Tuning an antibody against the sulfur carrier subunit of molybdopterin synthase

The surface this antibody Fv covered on the molybdopterin synthase sulfur carrier subunit took in a mid-chain loop, a neighboring strand, a patch near the N-terminus and the glycine-tipped C-terminal tail.

Target: MNKVIFFAQIRELIGTECIMLEASQLSVSCLIEQLSKRGDQWLLAFKESSVLCAVNQTLVDFNYIVQEGDEIAFFPPVTGG

Starting design: VH: QVQLVQSGAEVKKPGSSVKVSCKASGGTFSNFAFSWVRQAPGQGLEWMGWILVRINIRNYAQKFQGRVIITADESSNTAYMELNSLKSEDTAVYYCAKDAGYYDDEGYYIVLGSLEIWGQGTMVTVSS VL: DIVLTQTPLSLPVSLGDQASISCRSSQSYVDSKGNTYLHWYLQKPGQSPKLLIYKVSNRASGVPDRFSGSGSGTDFTLKISRVEAEDLGVYFCSQLDYRGDITFGAGTKLELK

The two are predicted to dock like this:
């Protein structure tokens, strides 16, 4: 089981700050694809180049393979405007 | 005014580790982002990673992934960079620098990559 | 994996000359609000780098108006309208990409003829 945490406008778009799901052995890109299928607001929140991912508080690329017990966080790009 | 004061020079053997400190004064430490940048003698600047203090999220340059650990201690207003498995090629001046970015009221953290305040640098020499 | 290419690597000048330094990025990045995170620093001998220009064209606090930045896409320029002795040193460009990674150019040394 993995805890998935959502920050900032991602949290606001989808209406929840965290979920529990089984993501072990998925790449981050596969996980994003699954989360995007949950609804229109999820698809909007997870559009390509609109999110960053941290695993256990360190940014990872989308090729990272989720491990058992990993805590996963999604947040918007670090640049603002 | 924000000021950054780094720990003193270090001489290390290959295979060992070094931990450089960066104490901040002024401002609100929890709202800061810090980058670590190194400069080998006669060479250019090389970014190593950053940390967002308040949410404790870090990003490492791929070259240093697995060898670098960047942390922050809010109780002492101090950021740290630890580099493990040192090699002679790691001989450099190590800088901490505060990003001009900020953490807004809506929960966004904004990293600008413009390093507005720099520490004085810490010389780390790796030799046998 | 952005590469910033600075030219020239060395720029000999006389005091009072105009100087121009180029930074070319291997990949453009413009955020959703139109911002480009291309910055310039000066490092004087024996000192830490100092921010001069942020986001292409904005002078940092305390930087004289003889410094100006320009450019778009992948091509950026730093100009010094009249070089003074305090301007001598090494100039670096840097870029923040969408992933939050920072890249520096190799530097341009501004030195007296």
């Amino acid at each position: 089981m993995n805890k998935v945490i959502f920050f900032a406008q991602i949290r606001e778009l989808i209406g929840t700050e965290c979920i529990m799901l089984e993501a072990s052995q998925l790449s981050v890109s596969c996980l994003i694809e699954q989360l995007s299928k949950r609804g229109d607001q999820w698809l909007l929140a997870f559009k390509e180049s609109s999110v960053l991912c941290a695993v256990n508080q360190t940014l990872v690329d989308f090729n990272y393979i989720v491990q058992e017990g990993d805590e996963i966080a999604f947040f918007p790009p670090v640049t603002g405007g | 005014q924000v000021q950054l004061v780094q720990s003193g020079a270090e001489v290390k053997k290959p295979g060992s580790s070094v931990k450089v400190s960066c104490k901040a004064s002024g401002g609100t430490f929890s709202n800061f982002a810090f980058s670590w940048v190194r400069q080998a003698p006669g060479q250019g600047l090389e970014w190593m990673g950053w940390i967002l203090v308040r949410i404790n999220i870090r990003n490492y340059a791929q070259k240093f992934q697995g060898r670098v650990i960047i942390t922050a201690d809010e109780s002492s207003n101090t950021a740290y960079m630890e580099l493990n498995s040192l090699k002679s090629e790691d001989t450099a001046v190590y800088y901490c620098a505060k990003d001009a970015g900020y953490y807004d009221d809506e929960g966004y953290y904004i990293v600008l990559g413009s390093l507005e305040i720099w520490g004085q640098g810490t010389m780390v020499t790796v030799s046998s | 994996d952005i590469v910033l290419t600075q030219t020239p690597l060395s720029l000999p000048v006389s005091l009072g000359d105009q100087a121009s330094i180029s930074c070319r990025s291997s990949q453009s990045y413009v955020d959703s609000k139109g911002n480009t995170y291309l910055h310039w620093y000066l490092q004087k001998p024996g000192q830490s780098p100092k921010l001069l220009i942020y986001k292409v064209s904005n002078r940092a606090s305390g930087v004289p108006d003889r410094f100006s930045g320009s450019g778009s896409g992948t091509d950026f320029t730093l100009k010094i309208s009249r070089v003074e002795a305090e301007d001598l040193g090494v100039y670096f460009c840097s870029q923040l990409d969408y992933r939050g990674d920072i890249t520096f150019g190799a530097g341009t040394k501004l030195e007296l003829k």

Numbering runs sequentially along each chain. Antibody residues carry VH or VL, and residues without a prefix belong to the target. All structures were computed, and each change in binding is a prediction model's assessment of the interface rather than a measurement.

At the start, CDR-H2 lay along the target's Q57 to L59 loop, with VH R58 pairing backbone to backbone and VH I57 resting against Q57, L59 and F75. In CDR-H3, VH Y108 reached A8, Q9 and P76, while VH V111 held V78. The light chain gathered around T79.

The first variant, VH I55Y + VH N56T + VH I57H + VL Y29T, made the modelled interaction much weaker. VH N56 had hydrogen-bonded to Q57 and VL Y29 to T79, while the two isoleucines had supplied nonpolar surface. No reliable binding arrangement emerged, and the loss could not be assigned to any one mutation.

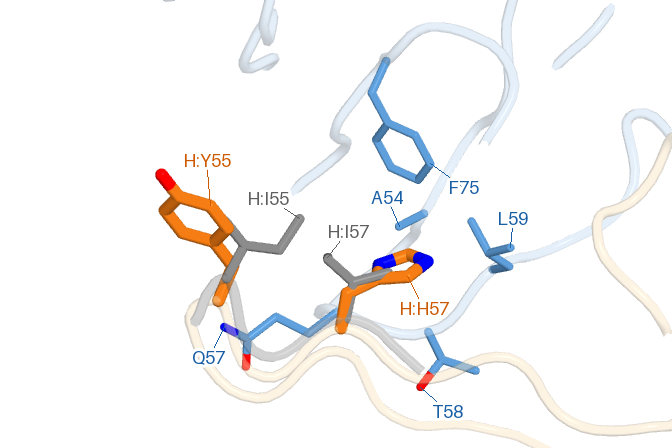
VH I57H and VH I55Y overlaid on the earlier pose near Q57, L59 and F75, with old side chains gray, new ones orange and target residues blue. Dashes in these pictures mark polar contacts in a single prediction; only those that persist from model to model count as bonds in the text.

VH I57E alone was computed to be strongly unfavorable. The isoleucine had sat against Q57, L59 and F75, and with glutamate the model could no longer place the antibody with confidence. A carboxylate beside leucine and phenylalanine would probably give up water without finding a compensating charge.

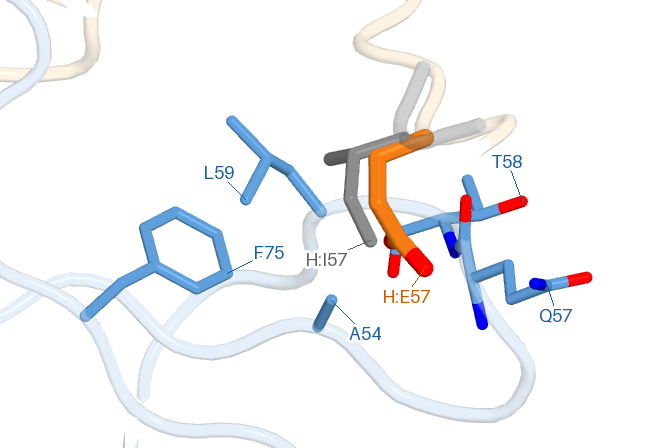
VH I57E overlaid on the earlier pose, with A54, Q57, L59 and F75.

With VH I57W + VH R58H + VH Y108V + VH I110L, the modelled interaction again fell sharply, leaving no trustworthy pose. These positions had touched F75, the Q57 to L59 loop, Q9 and T79 between them. Tryptophan may have been too bulky, but several parts of the interface were disturbed at once.

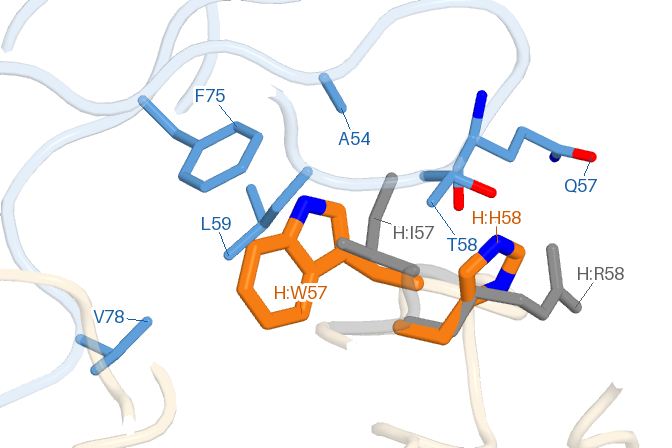
VH I57W and VH R58H overlaid on the earlier pose, with Q57, T58, L59 and F75.

Tried by itself, VH I55Y greatly weakened the modelled interaction. The isoleucine had only grazed Q57, yet the tyrosine variant had no dependable docking. That faint contact hardly explains the loss, although a large ring might crowd the site or reshape CDR-H2.

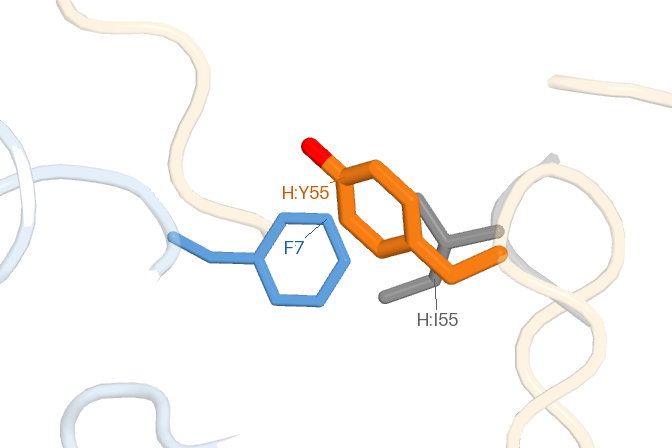
VH I55Y beside the target's F7.

VH G107N + VH S114E was computed to be favorable and became the best design so far. Neither CDR-H3 position held a consistent contact with the target, before or after. The differences appeared in CDR-H2, where VH I55 now met F7, and VH I57 traded Q57 and L59 for A54. The effect was presumably indirect, perhaps through loop shape, and the two mutations were carried forward together.

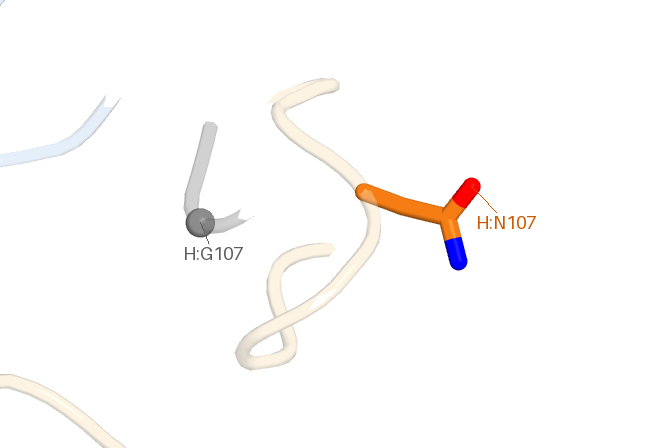
VH G107N with the old binder overlaid on the new pose and no target residue close enough to draw.

VL L96F left the modelled interaction about the same and was not kept. The leucine had touched T79 at the start but had no regular partner in the updated design. Phenylalanine reached V78, a reasonable nonpolar pairing that brought no evident benefit.

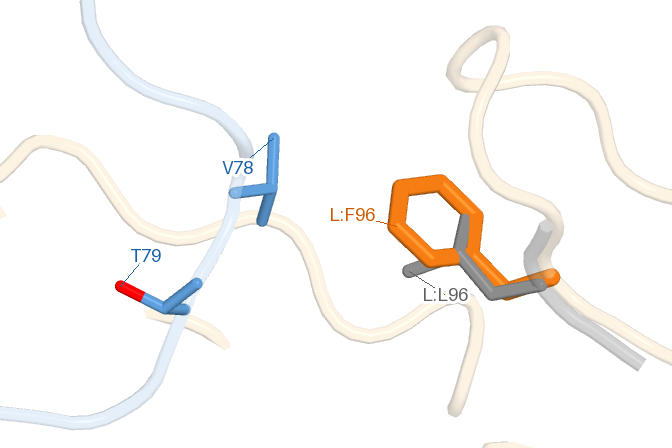
VL L96F with the target's V78 and T79.

A far weaker modelled interaction followed VH R58Y + VL Y29N + VL Y37F + VL G100D. VH R58 had bonded to the Q57 to L59 loop and leaned on T58, VL Y37 had rested on T79, VL Y29 had brushed it, and VL G100 had lacked a stable contact. The variant's placement was too uncertain to show which change mattered.

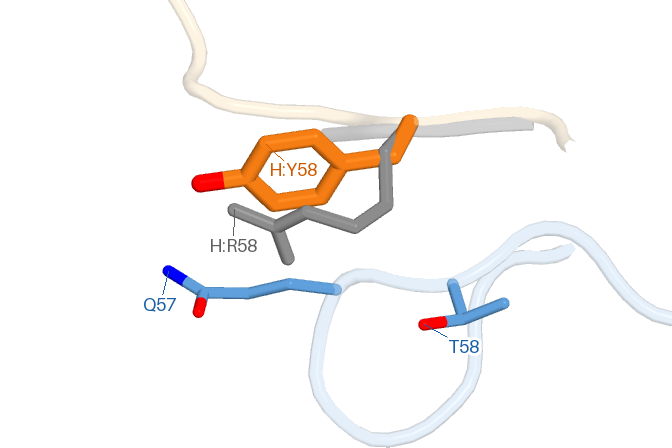
VH R58Y with the target's Q57 and T58.

VL L96I made the modelled interaction stronger, giving a new best design so far. Isoleucine settled against T79, which leucine had no longer held, and nearby VL R99 gained contact with L59. Leucine and isoleucine are the same size but branch at different carbons. Since the larger phenylalanine had made no difference, shape seemed to matter more here than added bulk.

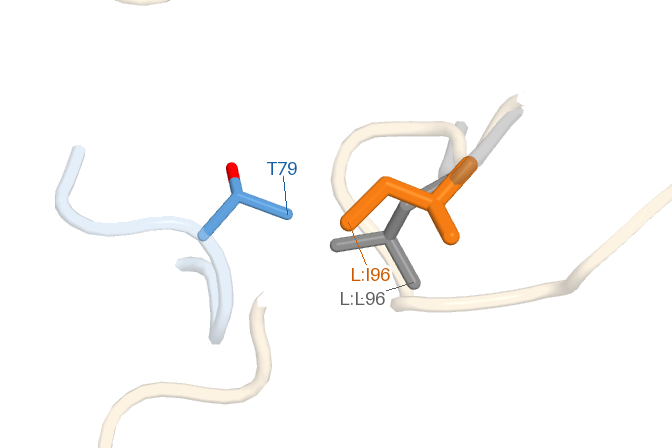
VL L96I beside the target's T79.

The pair VH I57D + VH I110A was computed to be highly unfavorable, and no convincing complex formed. VH I57 had been lying against A54 and F75, and VH I110 against G80. Aspartate probably met the same problem as glutamate, though shortening VH I110 could also have contributed.

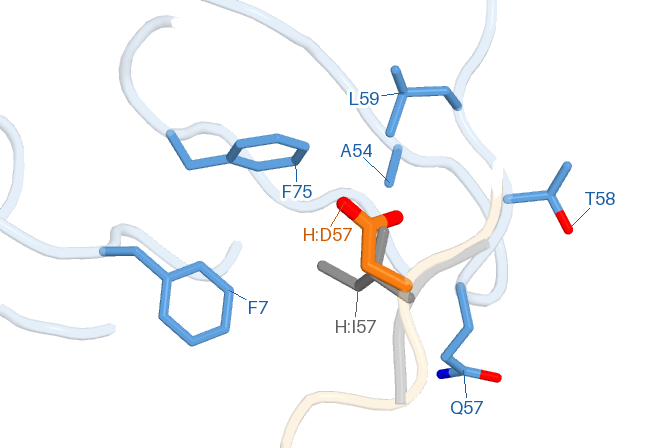
VH I57D overlaid on the earlier pose, with F7, A54, L59 and F75.

VH V111G + VL Y29W + VL S32T + VL G100N weakened the modelled interaction by a wide margin. VH G111 kept the backbone hydrogen bond to V78 but lost valine's side-chain contact, and VL W29 only skimmed T79, where tyrosine had made a hydrogen bond. VL R99 also left L59. There were gains, as VL T32 bonded to the G81 backbone, VL N100 pressed against V78 and VH Y108 reached P77, but these apparently did not make up for the losses.

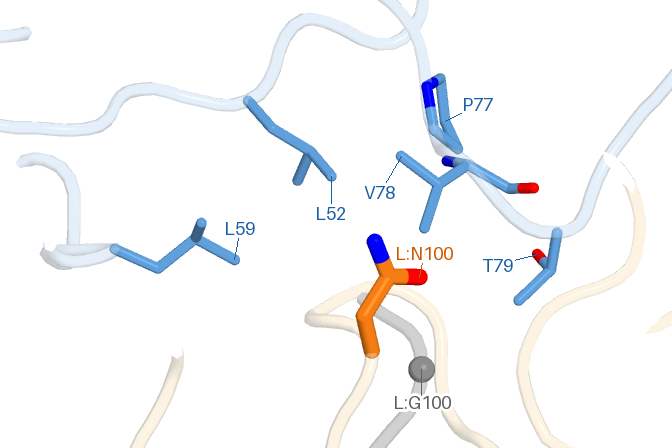
VL G100N with the target's L59, P77, V78 and T79.

For VH I57F + VL Y98L, the modelled interaction got weaker. The phenylalanine kept A54 and F75 and added F7, Q57 and A73. VL L98 exchanged tyrosine's contact with L52 for one with P77 and a backbone hydrogen bond to V78. Next to the new ring, however, VH R58 lost its contact with T58 and a hydrogen bond to the Q57 backbone, finding one to N56 instead. The broader contact may have come at the cost of the loop's fit, though neither mutation was tested alone.

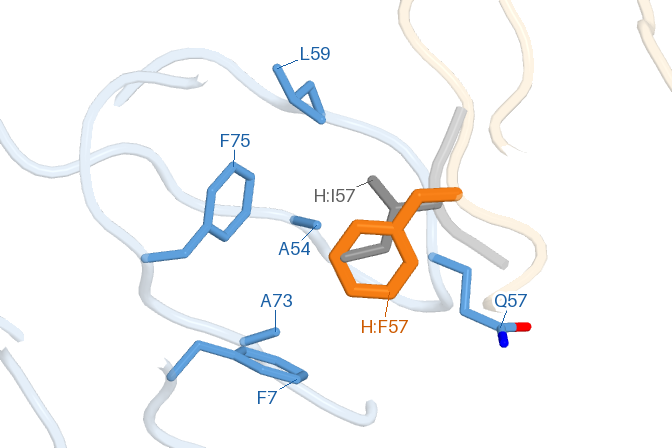
VH I57F with the target's F7, A54, Q57, A73 and F75.

VH I57P + VH N59P produced a steep drop in the modelled interaction and no credible pose. The original residues had covered A54, F75 and L59. Proline restricts the backbone and lacks an amide hydrogen, so placing one on each side of VH R58 plausibly distorted the segment that paired with the target.

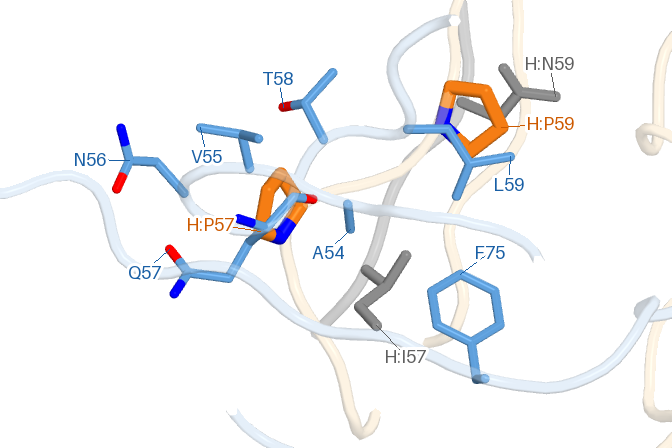
VH I57P and VH N59P overlaid on the earlier pose, with A54, Q57, T58, L59 and F75.

VH I110V + VL Y37R was computed to be unfavorable. Arginine preserved both of tyrosine's interactions with T79, the close contact and the hydrogen bond to its backbone. The shorter valine lost G80 and only just reached V78, while VH I57 slipped off A54. Poorer nonpolar contact is a possible explanation, but the added charge cannot be excluded.

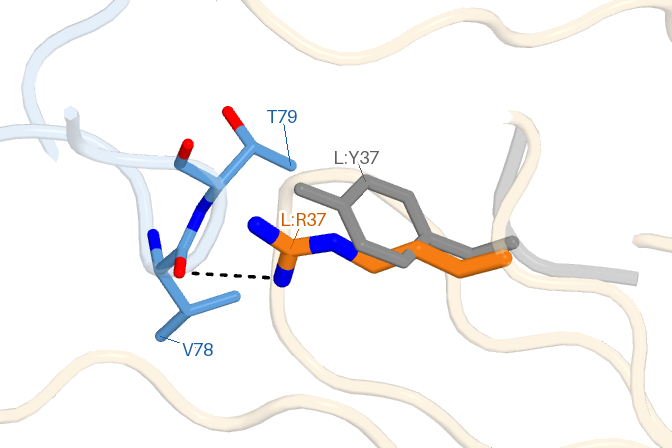
VL Y37R with the target's V78 and T79.

VH D105S brought no appreciable change in the modelled interaction and was set aside. Neither aspartate nor serine engaged the target consistently in this design, and a new contact between VL D31 and G80 had no clear effect.

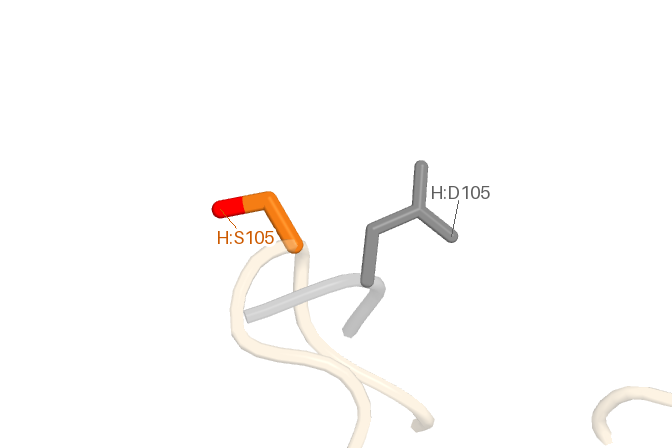
VH D105S, with no target residue close enough to draw.

With VH F32L + VH D99H + VH Y102E + VH Y108G, the modelled interaction got stronger, and this became the best design so far. The first three positions had no lasting target contact in either form. VH Y108 had rested on A8, whereas glycine made a backbone-to-backbone hydrogen bond with Q9. Around it, VH I110 moved onto A8, VH V111 released V78, and VH D105 formed a salt bridge and a backbone hydrogen bond with R11.

Glycine's small size and flexibility may have let CDR-H3 approach the helix carrying Q9 and R11, although the credit belongs to the four mutations as a set. An aspartate that had seemed dispensable one variant earlier now had a charged partner.

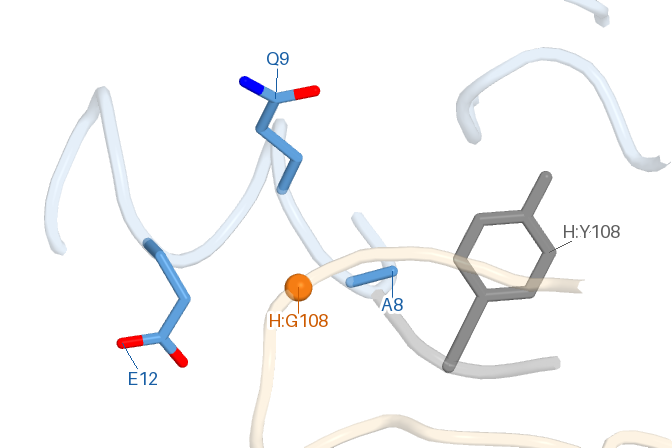
VH Y108G with the old binder overlaid on the new pose, beside A8, Q9 and E12.

The modelled interaction was essentially unchanged by VL Y37D, which was not adopted. Aspartate stayed against T79 but lost the hydrogen bond to its backbone, while VL K33 picked up G80. Either that bond contributed little or the new contact offset its loss.

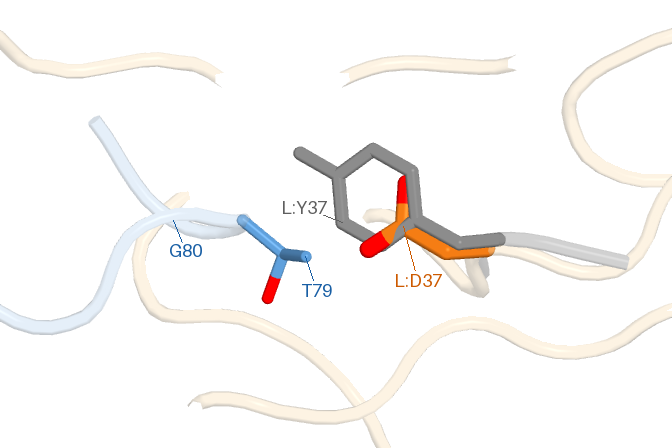
VL Y37D with the target's T79 and G80.

VH I57L + VH R58K + VH L112Y + VL D97N made the modelled interaction weaker. The pose shifted, with VH L57 keeping F75 but swapping F7 and A54 for Q57 and L59. VH K58 retained the backbone pairing but lost arginine's additional bond to Q57 and its contact with T58. VH Y112 spread over P77 to T79 without leucine's backbone bond to V78, and VL N97 let go of T79. CDR-H3 also lost its backbone bonds to Q9 and R11. Mostly conservative substitutions, taken together, seem to have moved the whole interface.

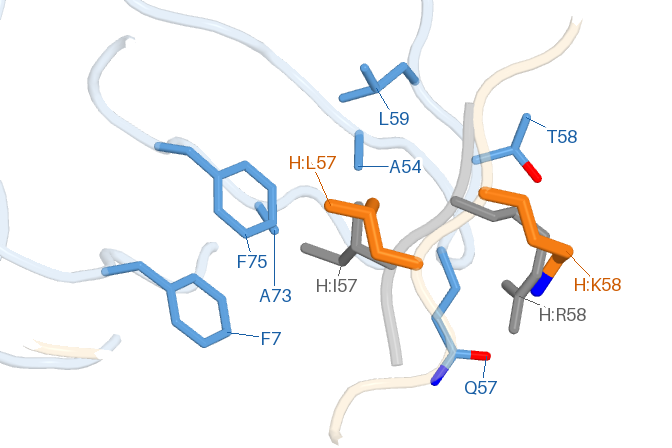
VH I57L and VH R58K with the target's F7, A54, Q57, T58, L59 and F75.

The best design overall combined VH F32L + VH D99H + VH Y102E + VH G107N + VH Y108G + VH S114E + VL L96I. Its interface was confidently predicted, and its modelled interaction was far stronger than that of the starting design.

Final design: VH: QVQLVQSGAEVKKPGSSVKVSCKASGGTFSNLAFSWVRQAPGQGLEWMGWILVRINIRNYAQKFQGRVIITADESSNTAYMELNSLKSEDTAVYYCAKHAGEYDDENGYIVLGELEIWGQGTMVTVSS VL: DIVLTQTPLSLPVSLGDQASISCRSSQSYVDSKGNTYLHWYLQKPGQSPKLLIYKVSNRASGVPDRFSGSGSGTDFTLKISRVEAEDLGVYFCSQIDYRGDITFGAGTKLELK

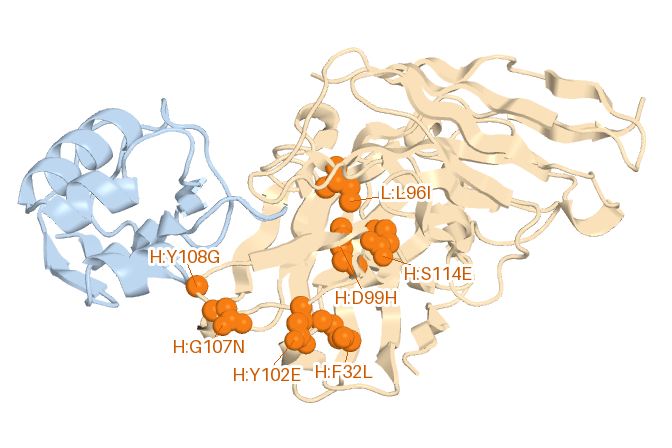
The final complex, with the target pale blue, the binder pale orange and the side chains that differ from the start as orange spheres.

The predictions favor a binder that meets the target's F7, A54 and F75 with compact nonpolar side chains, as the isoleucines at VH 55 and VH 57 did. Next door, they favor backbone pairing with Q57 and L59, with arginine at VH 58 also reaching T58, and VH W50 covering L59 and V78. Every variant that replaced VH I57 or VH R58 fared worse, though most carried other mutations too.

Along the tail, the favored design held V78 with VH I110, VH L112 and backbone bonds from VH L112 and VL Y98. It surrounded T79 with a branched aliphatic residue at VL 96 and hydrogen bonds from VL Y29 and VL D97, while VL 37 tolerated aspartate in place of tyrosine. At the helix, it had glycine at VH 108 bonding to Q9 and an acidic VH 105 facing R11.

The predictions argue most directly against a negative charge at VH 57 and tyrosine at VH 55. More tentatively, they discourage prolines around VH R58, shortening VH I110, and extra bulk that gains contacts while displacing existing hydrogen bonds.